# Designing a minibinder against a phage tail-completion protein

A leucine closes the target sequence, directly after a tryptophan, and the starting binder gathers side chains from its second and third helices around it. The target is a tail-completion protein from Caudoviricetes sp., and the binder is a helical miniprotein of 74 residues. Every structure and outcome here is predicted, and none rests on a binding measurement.

Target sequence: MQTVDYDSLIYADVRQYLIGLLNCPVVRGRQNYSPLPDGCVLMQNIDDEQIWQDYDDNGDVTDVVTRRMQLDFFGKDASSRARLVGTMWKTPYSVDALKQCAPLYCNNVISQQFVNEKGIYEDRCILDVFLQFEVNYEYNVDKTDQLSVEIKWL

Starting binder: GSPEKMARLRAQVLQLIAEGAPAEDFKAVFKEAKAYIRQFYADNGDAKEEEYKAMRYDWSWLLSNYEQFRRAQQ

Here is the predicted structure of the unmutated complex.
């Protein structure tokens, strides 16, 4: 059985969405040795919750997952960008732009300041977004006893 | 057609929320909605792209309402 890196697929989907909406750098959390780009949004998965699983007579499984993803907005425009994402998240724009998942809802924007690497205060805004995706596991009894895994969405 | 079908599905979800229905009732509605939307796209492809997008929005709406209901029960 091969595992599918659905984290990378969902991160890529949200990244392309955020780039299109905000026109700023977007990075995944835990980037090695690279400093954060100026004015970026940092994505980090916080929590996955399995909602339910569907089974069919062939043993195929659909696993429905709700994900909490934290978005950190850095730089002078951090609050405006966070507010824009929060406002747009549940609109038809976002539903159309996200290709691998469905936007569900988000929390309130939390504003903070932090001291950067140069000892200078910078703005930081936090928005948690909730999204849902499906992982599909298929077993093909007609050809081989092999398990295939993929992300399927509408 | 599809607006009437999706309106019925949305109404079903709201009714199930009002009743405090168990998860399996919502699951049945979601399976029906997903199958309908997938078949619509299989039948029409890009010829009815705007209607398909509207149904995808309705789909996301159904999921969002159920998720908020589910979390309130916890």
């Amino acid at each position: 059985m091969q595992t599918v890196d659905y984290d990378s697929l969902i991160y890529a989907d949200v990244r392309q969405y955020l780039i299109g909406l905000l026109n700023c750098p977007v990075v995944r959390g835990r980037q090695n040795y690279s400093p954060l780009p100026d004015g970026c949004v940092l994505m980090q998965n916080i929590d996955d919750e399995q909602i339910w699983q569907d089974y069919d007579d062939n043993g195929d499984v659909t696993d429905v997952v709700t994900r909490r993803m934290q978005l950190d907005f850095f730089g002078k425009d951090a609050s405006s960008r966070a507010r824009l994402v929060g406002t747009m998240w549940k609109t038809p724009y976002s539903v159309d732009a996200l290709k691998q998942c469905a936007p569900l809802y988000c929390n309130n924007v939390i504003s903070q300041q932090f001291v950067n690497e140069k000892g200078i205060y910078e703005d930081r805004c936090i928005l948690d977004v909730f999204l849902q995706f499906e992982v599909n596991y298929e077993y093909n009894v007609d050809k081989t006893d092999q398990l295939s895994v993929e992300i399927k969405w509408l | 057609g599809s607006p009437e079908k999706m309106a019925r599905l949305r109404a079903q979800v709201l009714q199930l929320i009002a009743e405090g229905a168990p998860a399996e009732d919502f699951k049945a509605v979601f399976k029906e909605a997903k199958a309908y939307i997938r078949q619509f796209y299989a039948d029409n492809g890009d010829a009815k792209e705007e209607e398909y997008k509207a149904m995808r929005y309705d789909w996301s709406w159904l999921l969002s309402n159920y998720e908020q209901f589910r979390r309130a029960q916890q």

Besides that leucine, Leu154, the site includes a target helix bearing Pro92 and Val95, and strands bearing Glu49, Trp52 and Tyr105. Each design is made from, and compared with, the current lead, which at first is the starting binder.

## 1. What happens with Arg38Gln in helix 2 and Gln74Met at the binder's tip?

Predicted affinity is about the same, so the starting binder stays the current lead. Gln38 rests against the target's Leu154 as the arginine does, while Met74 gives up a hydrogen bond to the target's Glu49 and finds no lasting partner. Neither that bond nor the charge at position 38 seems essential.

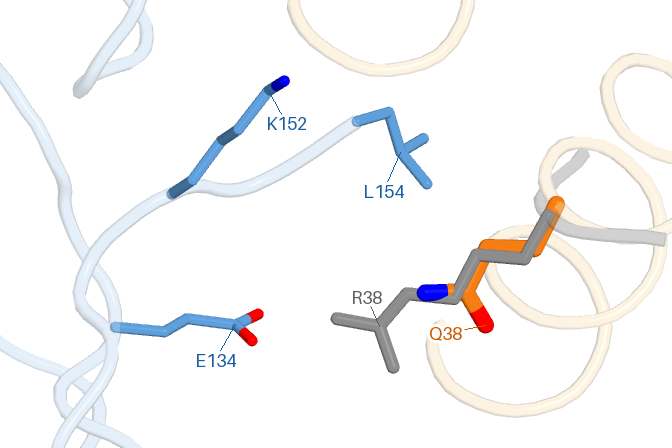
Arg38Gln near the target's Glu134, Lys152 and Leu154, with the old side chain gray, the new one orange and target residues blue. Each close-up shows one of several predicted models, with close polar atoms joined by dashes; the text goes by what most predictions agree on, which may be fewer bonds.

## 2. How does Tyr57Phe in helix 3 fare?

It ranks level with the current lead and is not kept. Phenylalanine covers the same target residues as tyrosine: Thr91, Pro92 and Val95. The two differ only by a hydroxyl, so the ring probably does the work on this largely nonpolar patch.

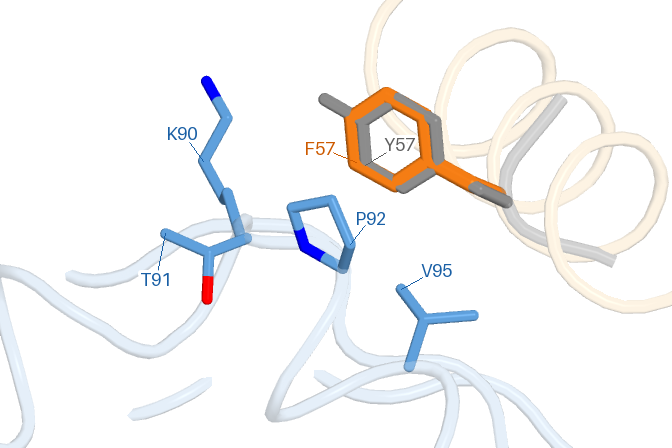
Tyr57Phe beside the target's Thr91, Pro92 and Val95.

## 3. What follows from Leu63Lys and Glu67Lys, both in helix 3?

The pair is strongly disfavored by the calculation and is dropped. In the current lead, Leu63 lies against the target's Gln132, and Glu67 hydrogen-bonds to Thr66 while touching Leu104 and Tyr105. The mutant cannot be placed reliably on the target, so its contacts are unknown. Burying two positive charges could be costly, but either lysine might be responsible.

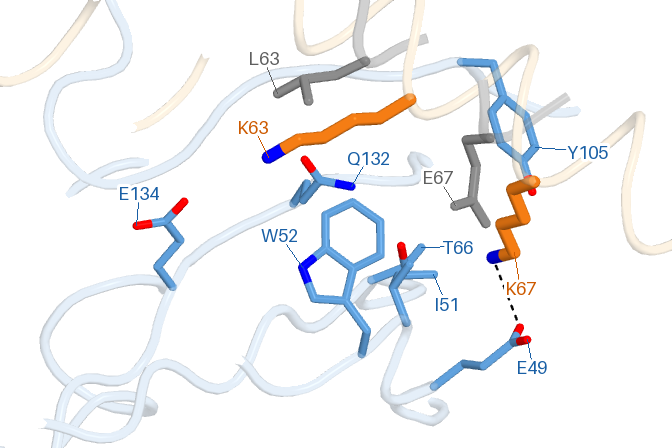
Leu63Lys and Glu67Lys with the target's Glu49, Thr66, Tyr105 and Gln132.

## 4. How do Tyr57Ile and Arg71Gln affect helix 3?

Predicted affinity is lower, and the current lead stands. Ile57 still meets the target's Pro92 and Val95 but misses Thr91. Arg71 forms a salt bridge with the target's Glu49, hydrogen-bonds to Tyr105 and leans on Phe130, whereas the shorter, neutral glutamine only grazes Glu49 and Tyr105. Lost reach at either position could explain the decline.

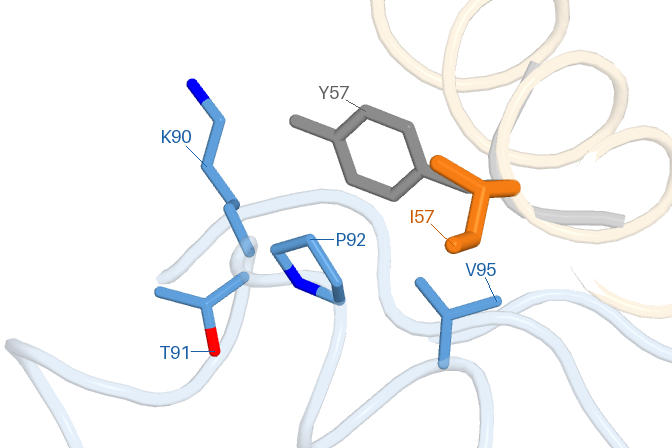
Tyr57Ile next to the target's Thr91, Pro92 and Val95.

## 5. What does Glu67Met in helix 3 do by itself?

The predicted effect is negative, so the glutamate stays. Methionine removes a negative charge near the target's Glu49 and adds contact with Ile51, but loses the hydrogen bond to Thr66 and the contact with Leu104. Distant contacts shift too, with the binder's Lys34 replacing Lys27 as the salt-bridge partner of the target's Asp54. No single change clearly accounts for the result.

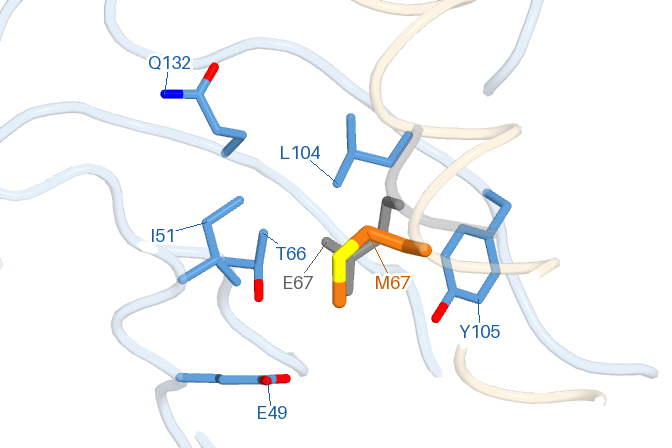
Glu67Met among the target's Glu49, Ile51, Thr66, Leu104 and Tyr105.

## 6. What comes of Trp59Met in helix 3?

This design ranks better and becomes the current lead. The binder's tryptophan touches the target's Leu154, while methionine reaches both Leu154 and Trp153. A slim, flexible, sulfur-containing side chain plausibly settles against the target's aromatic ring more easily than a bulky, rigid one. The binder's Lys31 also gains contact with the target's Asp54.

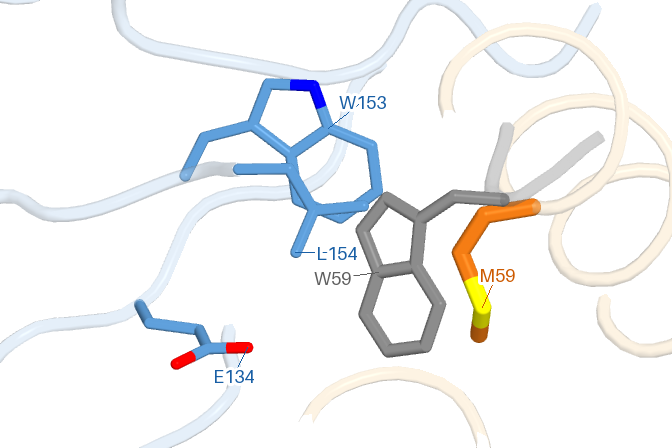
Trp59Met by the target's Trp153 and Leu154.

## 7. Does Ile37Val in helix 2 make a difference?

The calculation has no real preference, and Ile37 is retained. Valine is one carbon smaller but still presses on the target's Leu154, so either branched hydrocarbon appears adequate. The binder's Lys27 loses its salt bridge to the target's Asp54 and Phe26 picks up Trp52, with no net predicted effect.

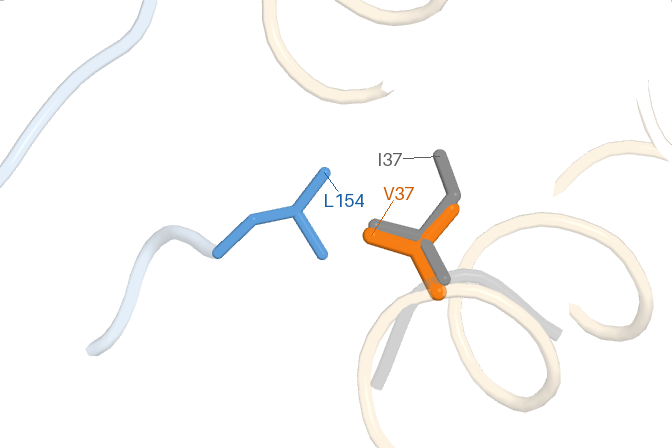
Ile37Val beside the target's Leu154.

## 8. And what about Ile37Glu at the same position?

Predicted affinity is far lower, and the mutation is discarded. Unlike isoleucine, glutamate keeps no stable contact with the target. The binder's Arg38 and Arg56 also lose their packing on Leu154, and Met59 leaves Trp153. A carboxylate is a poor partner for a leucine side chain, and it seems to unsettle the whole cluster around the end of the target chain.

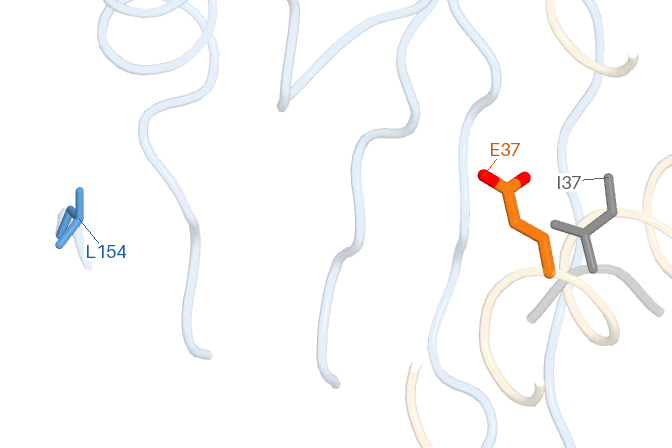
Ile37Glu beside the target's Leu154.

## 9. Where do Leu63Thr and Glu67Arg in helix 3 take the design?

It ranks far worse than the current lead, which is unchanged. Thr63 touches the target's Leu104 in place of the leucine's partners, Gln132 and Trp153. Arg67 trades the hydrogen bond to Thr66 for a salt bridge with Glu49, while the binder's Arg70 and Arg71 both lose theirs to that glutamate. Competition among arginines may be the problem, though the smaller, polar residue at 63 could matter as much.

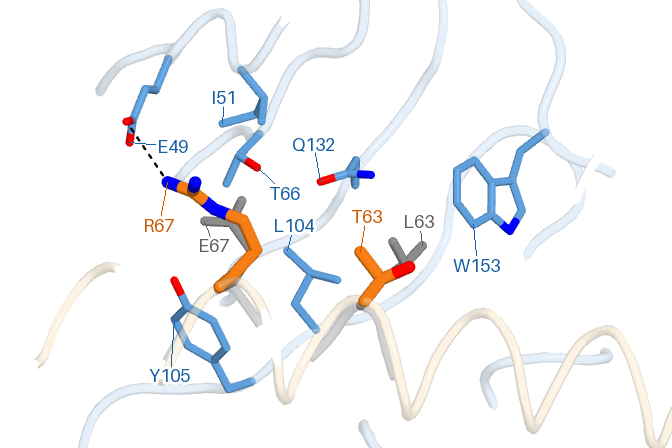
Leu63Thr and Glu67Arg with the target's Glu49, Leu104, Gln132 and Trp153.

## 10. What is the effect of Leu16Met in helix 1 and Tyr41His in helix 2?

The predicted effect is positive, and both mutations enter the current lead. Neither position makes sustained contact with the target, before or after, so the contacts do not explain the gain. A change in the binder's own packing is possible, and neither mutation can be credited alone.

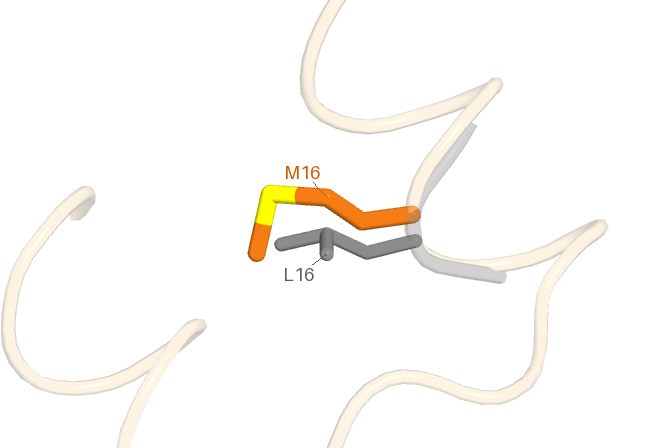
Leu16Met, with no target residue near enough to be drawn.

## 11. How is Glu67Phe in helix 3 received?

It ranks about the same and is not adopted. The ring abandons the target's Thr66, Leu104 and Tyr105 for Ile51, Trp52 and Gln132. The binder's Arg71 loses its bonds to Glu49 and Tyr105 but finds Asn107, and Gln68 bonds to the target's Lys90. These gains may offset the losses, so a polar residue at 67 is not the only workable choice.

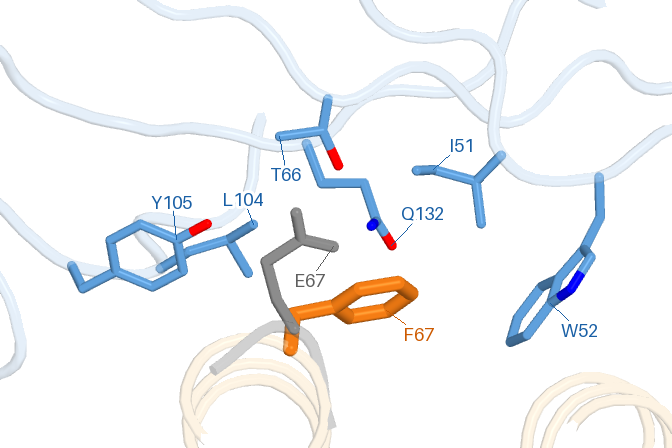
Glu67Phe among the target's Ile51, Trp52, Thr66 and Gln132.

## 12. What results from Lys31Asn in helix 2 with Tyr57Val in helix 3?

The calculation disfavors this design, so neither mutation is kept. Asn31 offers the target's Asp54 a hydrogen bond where lysine makes a salt bridge. Val57, like isoleucine earlier, holds Pro92 and Val95 but falls short of Thr91. That repetition suggests a ring suits this patch best, although both branched replacements come with a second mutation.

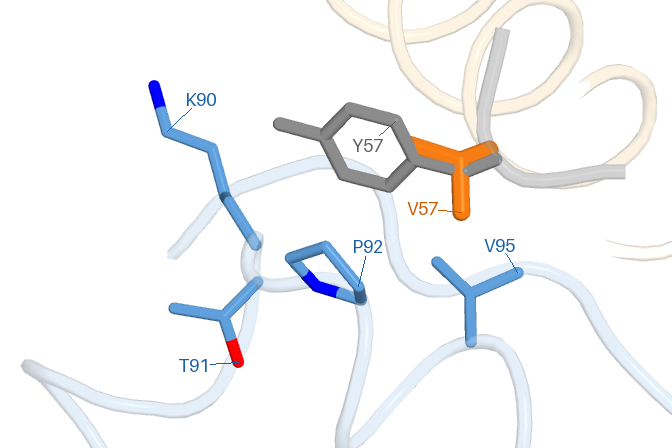
Tyr57Val next to the target's Thr91, Pro92 and Val95.

## 13. How does helix 2 respond to Lys27Ile and Lys34Phe?

The predicted effect is strongly negative, and both lysines remain. Ile27 keeps the target's Trp52 but loses Asp54 and the hydrogen bond to the Gln53 backbone. Phe34 adds Trp52 and Trp153 to the Leu154 contact at the price of a salt bridge with Glu134. The binder's Arg38, Arg56 and Tyr57 also shed contacts. Extra nonpolar surface apparently fails to replace the polar pairings.

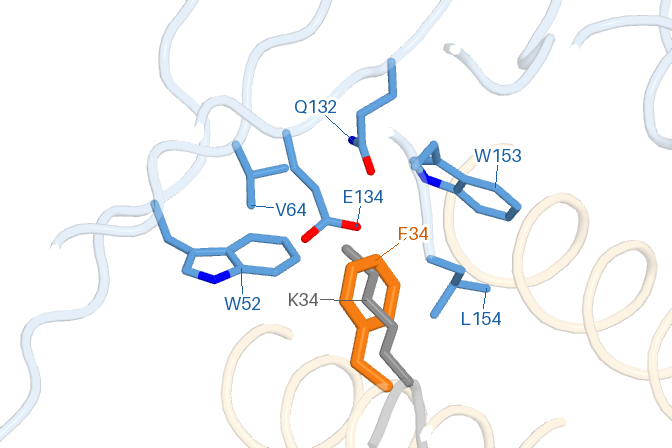
Lys34Phe with the target's Trp52, Glu134, Trp153 and Leu154.

## 14. What do Ser60Ala and Glu67Asp bring to helix 3?

Predicted affinity is higher, making this design the current lead. Ala60 keeps serine's contacts with the target's Val95 and Trp153 but not its hydrogen bond to the Pro103 backbone; alanine also tends to stabilize helices. Asp67 retains the bond to Thr66, adds one to Tyr105 and no longer sits close to the like charge of Glu49. Either mutation, or both, could supply the gain.

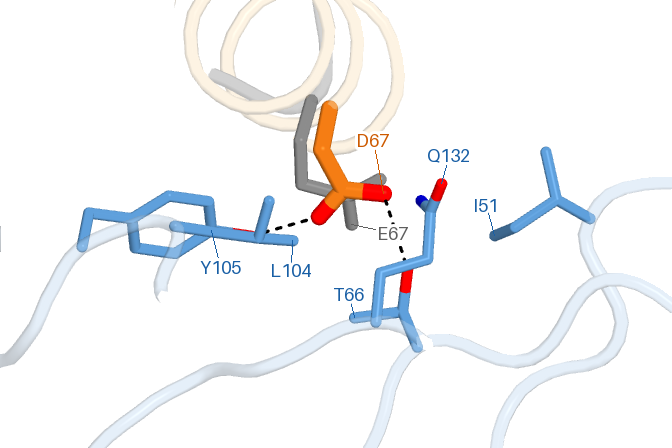
Glu67Asp among the target's Thr66, Leu104 and Tyr105.

## 15. Do Lys27His and Arg38Glu in helix 2 alter the ranking?

The design ranks roughly even with the current lead and is set aside. His27 stays on the target's Trp52 and gains Ile51, losing Gln53 and Asp54. Arg38 pairs with the target's Glu134 but lies near the positive Lys152; Glu38 pairs with Lys152 instead and still touches Leu154. With opposite charges on offer, this spot seems able to accept either sign.

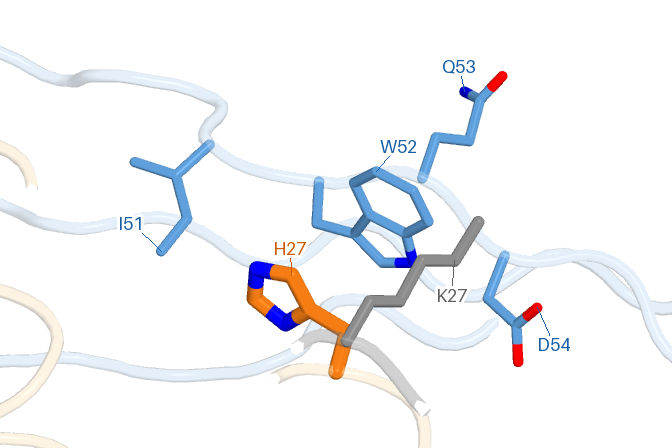
Lys27His near the target's Ile51, Trp52, Gln53 and Asp54.

## 16. What happens when helix 3 takes Met59Phe and Arg70Trp?

This design ranks far worse and goes no further. Phe59 touches the target's Leu154 rather than Trp153, echoing the original tryptophan. Trp70 lies against Glu49 and Ile51 but cannot form arginine's salt bridge, and the binder's Gln74 loses its bond to Glu49 too. Both a rigid ring at 59 and the missing charge at 70 are plausible causes.

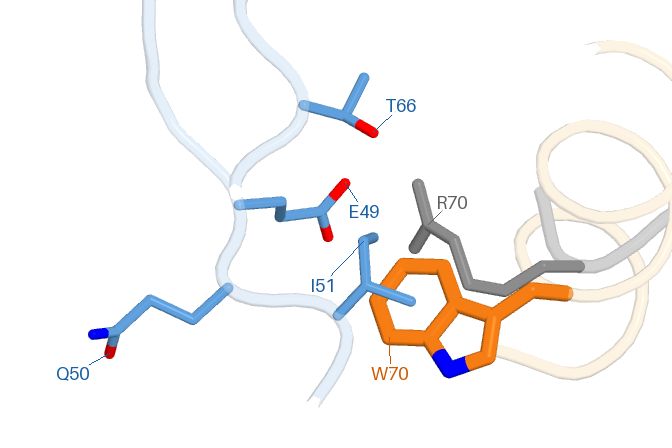
Arg70Trp by the target's Glu49 and Ile51.

## 17. How do Phe26Tyr in helix 2 and Arg70Asn in helix 3 turn out?

Predicted affinity is lower, leaving the current lead in place. Tyr26 meets the target's Trp52 just as phenylalanine does. The short Asn70 loses Ile51 and hardly reaches Glu49, so the salt bridge is gone. That makes position 70 the likelier cause, though it is not mutated alone.

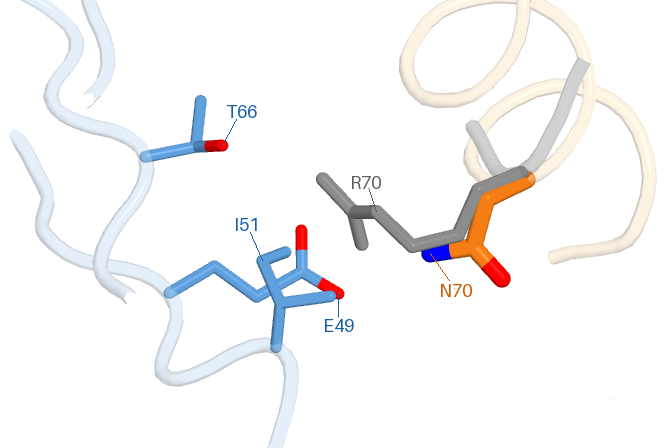
Arg70Asn by the target's Glu49 and Ile51.

## 18. What is the outcome of Lys34Gln in helix 2 with Ser64Pro in helix 3?

The calculation strongly disfavors the pair, and neither is carried forward. Gln34 still touches the target's Leu154, but the salt bridge to Glu134 becomes a hydrogen bond. Pro64 rests on Leu104 without serine's bond to its backbone, and the binder's Asp67 loses the target's Thr66. Proline lacks a backbone NH and may distort the helix, though the lost lysine could also contribute.

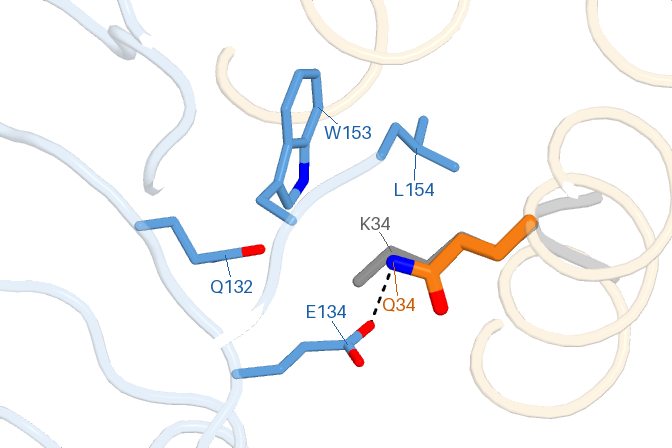
Lys34Gln with the target's Glu134 and Leu154.

## 19. What does Arg38His change in helix 2?

The predicted effect is neutral, so Arg38 stays. Histidine keeps contact with the target's Leu154 while losing both the attraction to Glu134 and the repulsion from Lys152, which may roughly cancel. Every residue tried here touches that leucine, regardless of charge.

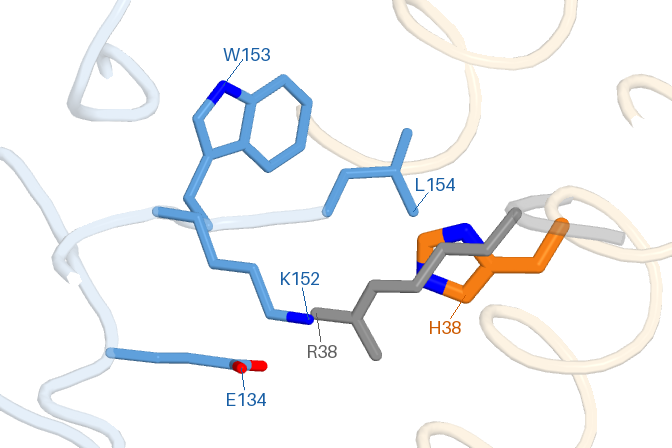
Arg38His near the target's Glu134, Lys152 and Leu154.

## The final design

The best overall is design 14, carrying Leu16Met, Tyr41His, Trp59Met, Ser60Ala and Glu67Asp. It ranks far better than the starting binder, and its interface is predicted with confidence.

Final sequence: GSPEKMARLRAQVLQMIAEGAPAEDFKAVFKEAKAYIRQFHADNGDAKEEEYKAMRYDMAWLLSNYDQFRRAQQ

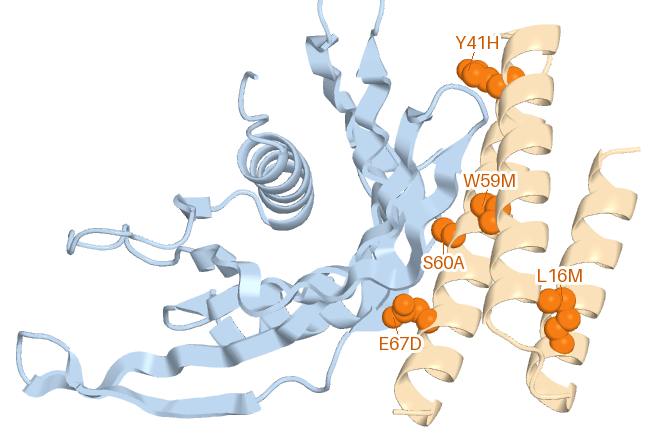
The final complex, with the target pale blue, the binder pale orange and side chains that differ from the start as orange spheres.

## What this target wants from a binder

The predictions favor a nonpolar cradle for the target's Trp153 and Leu154: isoleucine or valine at binder position 37, and methionine rather than tryptophan at 59, with Ala60 and Leu63 alongside. An aromatic ring at 57 covers the target's Thr91, Pro92 and Val95, while the binder's Phe26, Phe30 and Tyr66 meet Trp52.

For the target's acidic residues, the predictions favor long, positive side chains: the binder's Lys31 toward Asp54, Lys34 toward Glu134, and Arg70 and Arg71 toward Glu49. They also favor Asp67, bonded to the target's Thr66 and Tyr105, in combination with Ala60. These preferences come from paired mutations, so individual contributions remain uncertain. Position 38 accepts varied side chains.

The clearest thing to avoid is glutamate at 37, and methionine at 67 is also disfavored. On the weaker evidence of pairs, the predictions argue against positive charge at 67 combined with a polar residue at 63, small branched residues at 57, proline at 64, and removing the positive charge at 34 or 70.